Engineer: How does a small helical binder grip a surface made mostly of charged and polar side chains, with only scattered hydrophobic footholds? That is the problem at this site on a phage XkdN-like protein from Acinetobacter.

The target is: MSLINKFLEITEKPRFEVVEVEKLGKIGLRLLTIETRDEWLEAQKNDPKTAFPILMKNTVCDPDSGELVLQELETEQLRKLPAMVEKDLFSKICKANGIKTQVEAKQEEELKNSEAGQN

The starting binder is: SELEEDAAAYLYVFLFRYFKPGDEESEKLAEKFLKQGSEYANLSEEELVEKFEEAREEFKKAKTDEEEYKTLLKLARTAYYLQKKIKERKAQ

Backbone model:
């Protein structure tokens, strides 16, 4: 009883990181699961205005307990967050989850290909 | 308008996926990628709406990471020039 129990423990325990976010102070950021990541990615395609609210609802938590705290808020309420706070929060959610933006190598490769094609 | 908000939302998705929001150098690079869509610079607002809507449907249907990148880049470029065209119209 080892590998299956390790999988179950990872899926059942909320994992979170405590961060400081401008204007919000100390908050918890739960790690995305495959399920919550997929929900967020689907929203990006089909209803992009809800993408960040969905992400916040599934990650922002109490820094002591790890309990999600934004589930009862409506998307409209969450969209009133100041843009500077939104940017800071996004950056920290990405960092906590090890989400690397498409690496500089791919972006530089695309830039080089575009320049070469403009002969 | 709803179209403007949608365009802004997809621009944000592009920035979030492929760059570092809040990082000055990364946002400058993202703008360079957006401006490389120079074929959109001289289109009318109506033509840009058509191209934006086409790219949006392509992105929704994309299945692979490569397809998503290519379609979202196209979508972001059309959204960028559409937003620019709308702002120019409203400033007149």
């Amino acid at each position: 009883m080892s590998l299956i129990n390790k999988f179950l423990e990872i899926t059942e325990k909320p994992r979170f990181e405590v961060v400081e976010v401008e204007k919000l102070g100390k908050i918890g950021l739960r790690l995305l699961t495959i399920e919550t990541r997929d929900e967020w990615l689907e929203a990006q395609k089909n209803d992009p205005k809800t993408a960040f609210p969905i992400l916040m609802k599934n990650t922002v938590c109490d820094p002591d307990s790890g309990e999600l705290v934004l589930q009862e808020l409506e998307t409209e309420q969450l969209r009133k967050l100041p843009a500077m706070v939104e940017k800071d929060l996004f950056s920290k959610i990405c960092k906590a989850n090890g989400i690397k933006t498409q690496v500089e190598a791919k972006q530089e490769e695309e830039l080089k290909n575009s320049e070469a094609g403009q002969n | 308008s709803e179209l403007e908000e949608d365009a802004a939302a997809y621009l944000y998705v592009f920035l979030f996926r492929y760059f570092k929001p809040g990082d000055e150098e990364s946002e400058k690079l993202a703008e360079k990628f957006l401006k490389q869509g120079s074929e959109y610079a001289n289109l009318s607002e109506e033509e840009l709406v058509e191209k934006f809507e086409e790219a949006r449907e392509e992105f929704k249907k994309a299945k692979t990471d490569e397809e998503e990148y290519k379609t979202l880049l196209k979508l972001a470029r059309t959204a960028y020039y559409l937003q620019k065209k709308i702002k120019e119209r409203k400033a007149q």

Analyst: Every structure and binding effect here, however believable, is computed rather than measured.

Engineer: Take Y69K. Binder Tyr69, on helix 4, rests against target Glu110.

Analyst: The mutant scores about level with the start, so the change is dropped. Despite its complementary charge, the lysine finds no lasting partner.

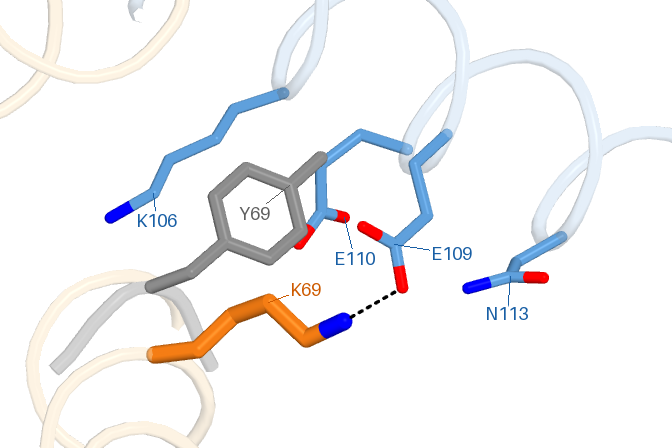
Y69K near target Lys106 and Glu110, with the old side chain gray, the new one orange and target residues blue. In every panel, a dashed line is a polar contact in that particular model; the description keeps to bonds found in a majority of the models.

Engineer: And Y10F/F16Y, on helix 1? Binder Tyr10 touches target Lys45 and Pro48 and hydrogen-bonds to the Lys45 backbone; binder Phe16 meets target Trp40, Phe90 and Cys94.

Analyst: It roughly ties with the start, which stays. Phe10 keeps only Pro48, while Tyr16 touches Phe90 and hydrogen-bonds to target Glu86. Losses and gains may cancel.

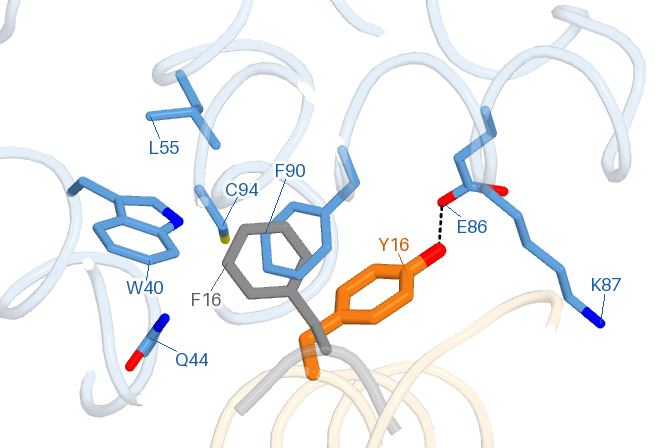
F16Y among target Trp40, Glu86 and Phe90.

Engineer: What about F16Q alone, replacing that same ring?

Analyst: It scores above the start and becomes the best design so far. Gln16 still touches target Phe90 and hydrogen-bonds to target Gln44, while binder Pro21 also reaches Phe90. An amide seems to suit this partly polar spot.

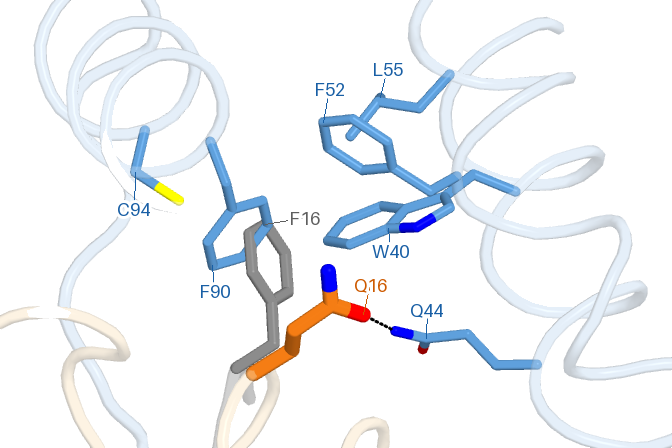
F16Q beside target Trp40, Gln44 and Phe90.

Engineer: Binder Arg17, next along the helix, also hydrogen-bonds to target Gln44. What does R17F do?

Analyst: That scores far below the F16Q design. The ring lies against target Trp40 and Gln44, the binder shifts, and the contacts gained with F16Q vanish. Losing the polar link probably contributes.

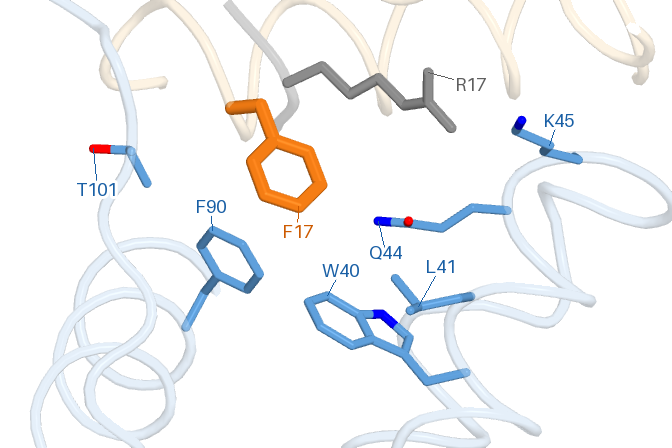
R17F near target Trp40 and Gln44.

Engineer: In V13S/F59Y, binder Val13 starts against target Gln44, and Phe59, on helix 3, against target Lys45.

Analyst: The pair scores far below the best design so far, with no reliable placement on the target. Both changes add a hydroxyl to a nonpolar contact, and either could be responsible.

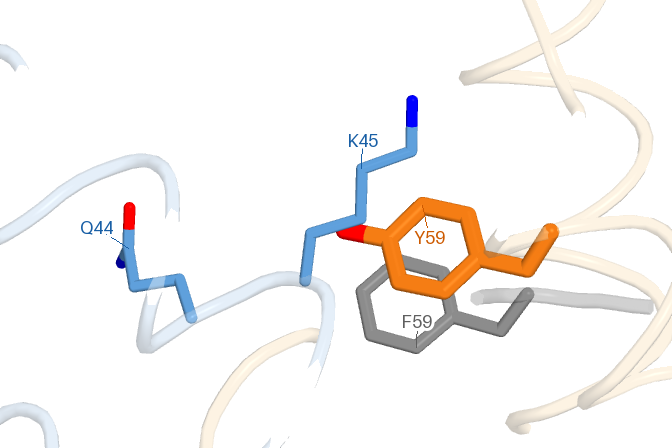
F59Y beside target Gln44 and Lys45.

Engineer: How about K60L? Binder Lys60, on helix 3, only grazes target Lys45 and Asn46.

Analyst: It scores far below the F16Q design, and the binding arrangement becomes uncertain. Such faint contacts do not explain so large a loss.

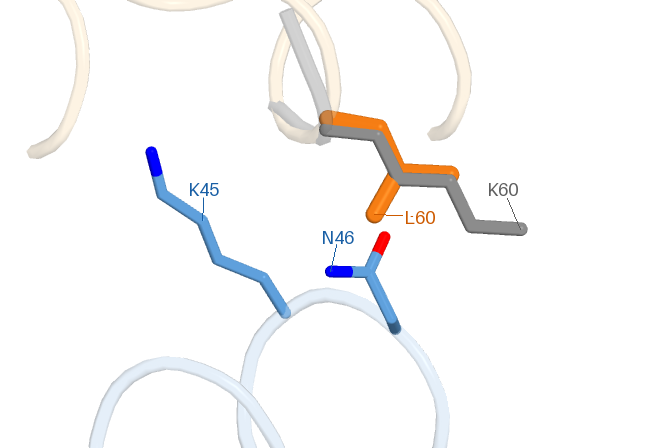
K60L overlaid on the earlier design's pose, near target Lys45 and Asn46.

Engineer: Q16H/K60S replaces that lysine along with binder Gln16, the partner of target Gln44 and Phe90.

Analyst: This mutant scores below the best design so far. His16 keeps Phe90 and forms a backbone hydrogen bond with target Lys100, while Ser60 remains peripheral. The lost Gln44 bond may matter, but the changes cannot be separated.

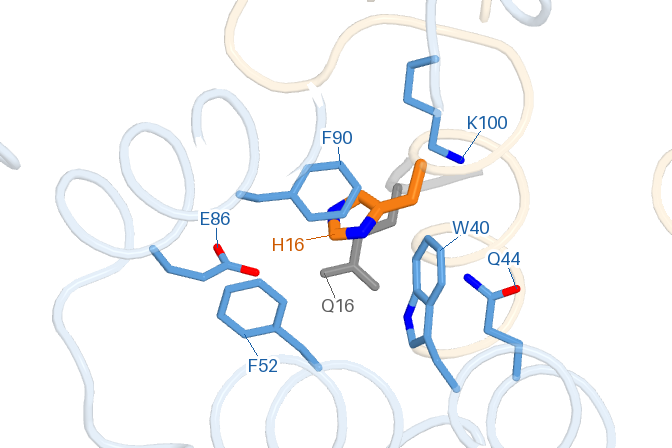
Q16H among target Gln44, Phe90 and Lys100.

Engineer: What happens with R17I, where the binder's arginine bonds to target Gln44?

Analyst: It scores below the F16Q design. Isoleucine only brushes target Gln44 and Thr101, and binder Gln16, Pro21 and Glu27 lose contacts too. A short, nonpolar side chain apparently cannot replace arginine's polar reach.

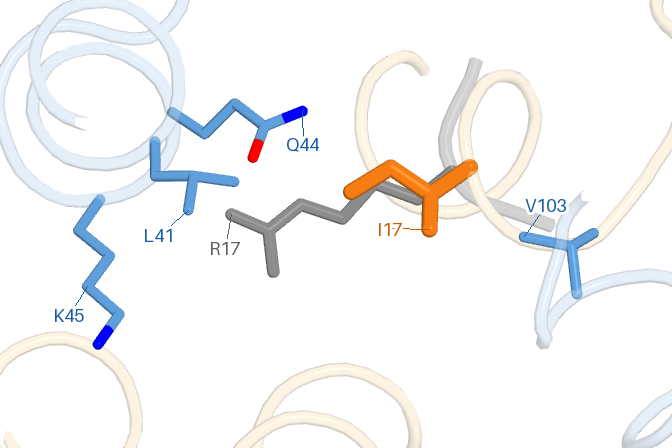
R17I near target Leu41 and Gln44.

Engineer: And P21L? Binder Pro21 sits in a loop against target Phe90.

Analyst: Leucine scores below proline. It merely skims target Lys87, whose salt bridge with binder Glu27 disappears. Proline's rigidity may hold this loop in position.

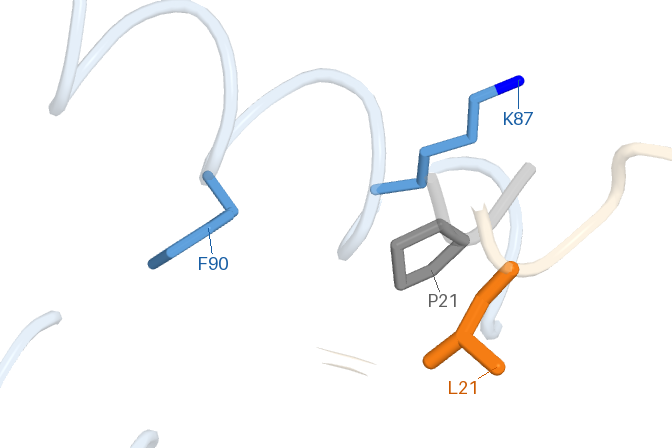
P21L beside target Lys87 and Phe90.

Engineer: Consider L29S/F59D. Binder Leu29, on helix 2, has no stable target contact, while Phe59 leans on target Lys45.

Analyst: It scores far below the best design so far, and no dependable complex emerges. Removing hydrophobic side chains could weaken the interface or the binder's own fold.

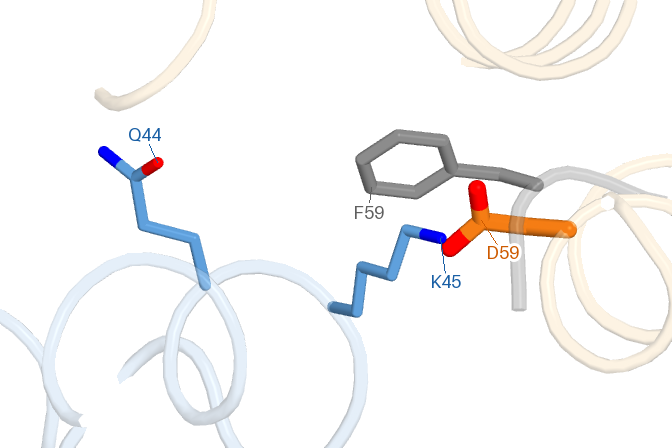
F59D overlaid on the earlier design's pose, near target Gln44 and Lys45.

Engineer: What of Y12K/F33I? Binder Tyr12, on helix 1, currently touches target Glu86; Phe33, on helix 2, has no consistent target partner.

Analyst: This scores far above the F16Q design, so both changes join the best design so far. Lys12 forms a salt bridge with Glu86 and Ile33 settles against target Glu110, although binder Gln16 loses its bond to target Gln44. Charge pairing and better fit may both help; neither is isolated.

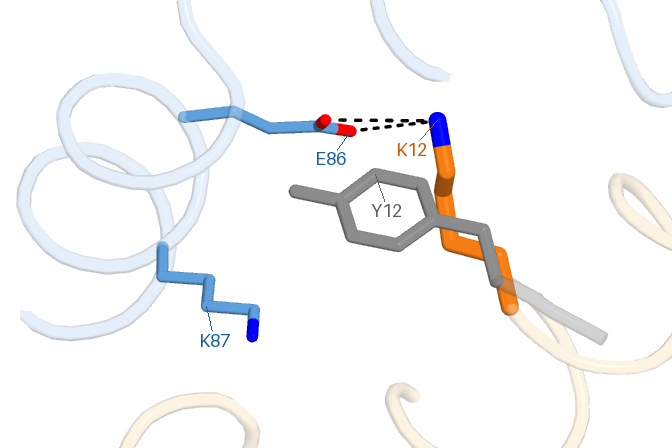
Y12K beside target Glu86 and Lys87.

Engineer: From there, Q16F/F59L? Binder Gln16 touches target Phe90, and binder Phe59 touches target Lys45.

Analyst: The mutant scores far below the new best. Phe16 contacts target Glu86 and Phe90, and Leu59 still meets Lys45, so the contacts explain little. The direction agrees with the earlier preference for glutamine, though Leu59 may share the blame.

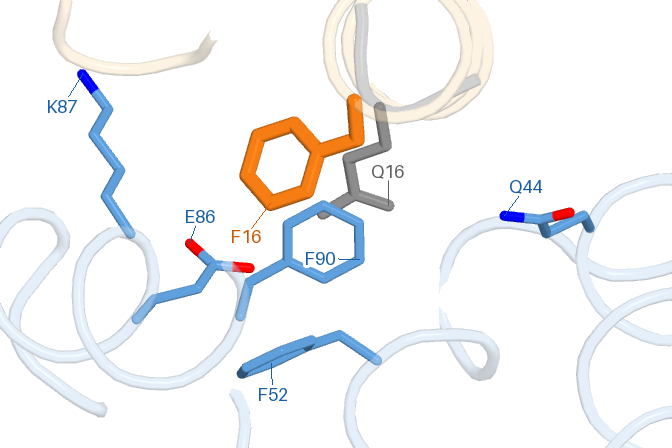
Q16F among target Gln44, Glu86 and Phe90.

Engineer: How does Y10Q fare? Binder Tyr10 bonds to the target's Lys45 backbone and lies against its Pro48.

Analyst: Glutamine scores below tyrosine, keeping Pro48 but losing the hydrogen bond. Phenylalanine also lost that bond in a mutant that tied, so the ring may matter, though F16Y clouds the comparison.

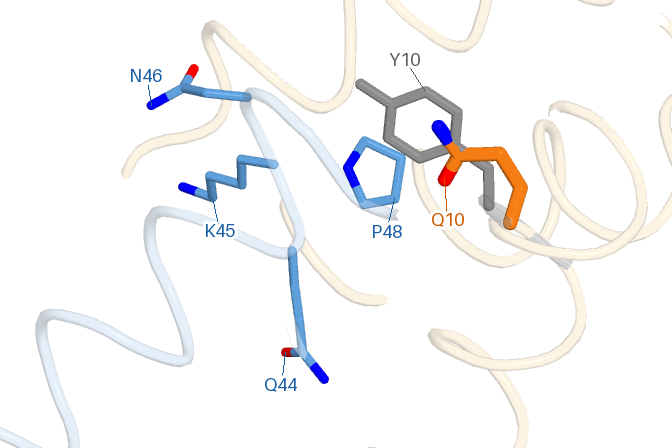
Y10Q near target Lys45 and Pro48.

Engineer: And R17Y, again replacing the binder's arginine at target Gln44?

Analyst: It scores far below the best design so far. Tyr17 keeps a Gln44 hydrogen bond and adds a backbone bond with target Gln102, but binder Pro21 leaves target Phe90. Hydrogen bonding alone seems insufficient; arginine's charge or flexibility may be what all the replacements lack.

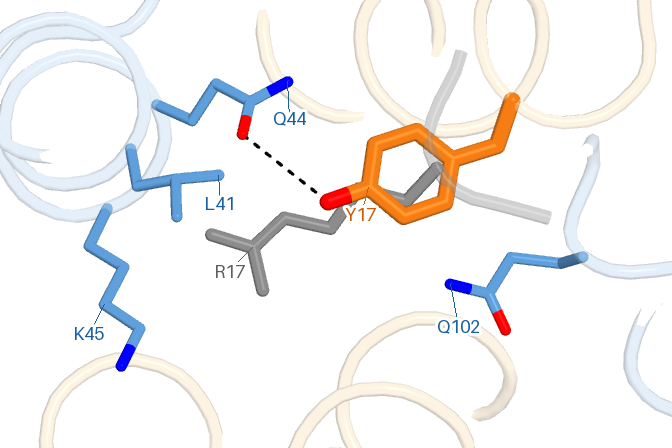
R17Y beside target Gln44 and Gln102.

Engineer: F59S/A62E alters binder residues around target Lys45: Phe59 presses against it, and Ala62, in a loop, hydrogen-bonds to it through the backbone.

Analyst: Together they score far below the best design so far, without a trustworthy docked position. Every mutant replacing Phe59 falls sharply, suggesting that its ring matters, but each carries another change.

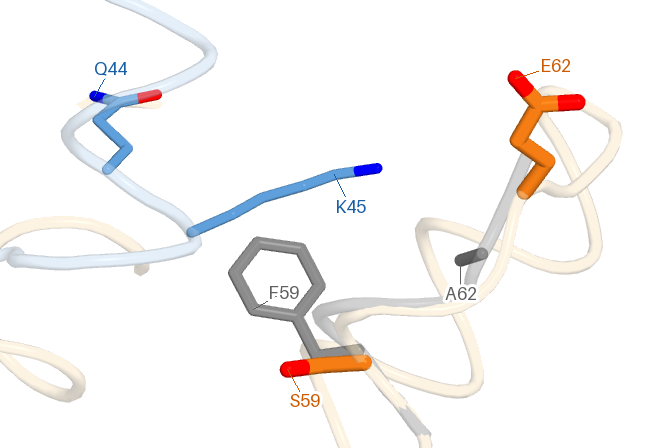
F59S/A62E overlaid on the earlier design's pose, near target Gln44 and Lys45.

Engineer: What about F19V? Binder Phe19 extends from a loop onto target Gln107.

Analyst: Valine scores far below phenylalanine and only grazes target Val103. It is probably too short to cover Gln107, and new contacts from binder Tyr18 and Pro21 do not compensate.

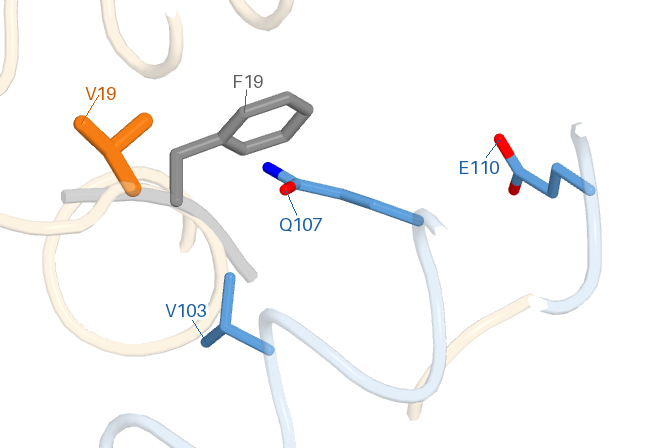
F19V near target Val103 and Gln107.

Engineer: Take S26E/I33T, on helix 2. Binder Ser26 hydrogen-bonds to target Gln107, and binder Ile33 touches target Glu110.

Analyst: That pair scores below the best design so far. Neither new residue holds a target contact, and the binder shifts. Either lost interaction could account for it.

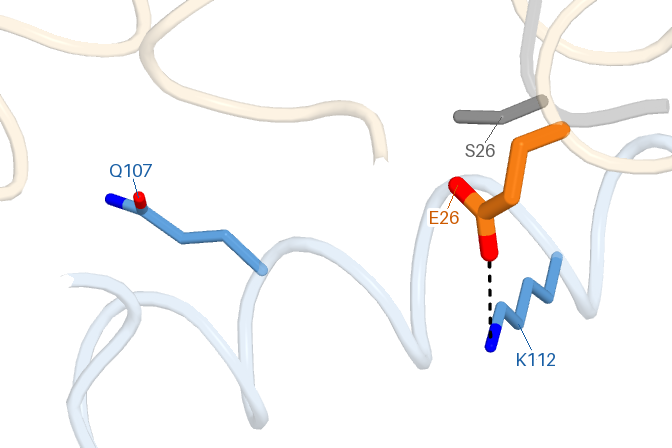
S26E near target Gln107 and Lys112.

Engineer: And A9P? Binder Ala9, in helix 1, nestles against target Pro48 and Lys49.

Analyst: Proline scores below alanine. The same contacts persist, so the cost may lie in the helix, where proline cannot donate a backbone hydrogen bond.

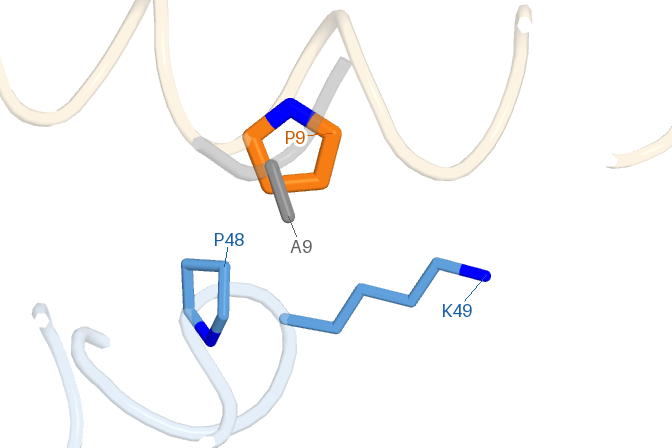
A9P beside target Pro48 and Lys49.

Engineer: Which design comes out best overall?

Analyst: The one carrying Y12K/F16Q/F33I, which scores far above the start and has a confidently predicted interface: SELEEDAAAYLKVFLQRYFKPGDEESEKLAEKILKQGSEYANLSEEELVEKFEEAREEFKKAKTDEEEYKTLLKLARTAYYLQKKIKERKAQ

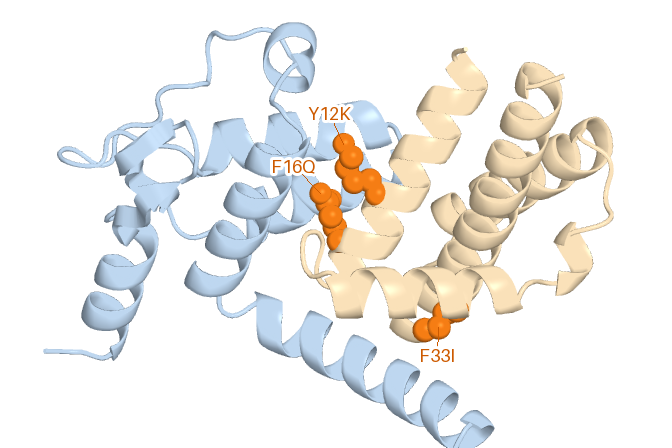
The final complex, with the target pale blue, the binder pale orange and the Y12K/F16Q/F33I side chains as orange spheres.

Engineer: So what does this target want from a binder?

Analyst: The predictions favor polar side chains along helix 1: Gln16 beside target Phe90, Arg17 reaching target Gln44, and Lys12 pairing with target Glu86, though Lys12 shares its evidence with Ile33 against target Glu110. Binder Glu5, Lys20 and Glu27 add modelled salt bridges to target Lys49, Glu104 and Lys87, respectively, but no mutant tests them.

They also favor rings laid against the target's side chains: binder Tyr10 on Pro48, Phe19 on Gln107 and, less certainly, Phe59 on Lys45. Keep the binder's small Ala9, rigid Pro21, charged Lys60 and probably Ser26. On this evidence, avoid aromatic or branched nonpolar replacements for Arg17, a small side chain at 19, leucine at 60 and proline at 9.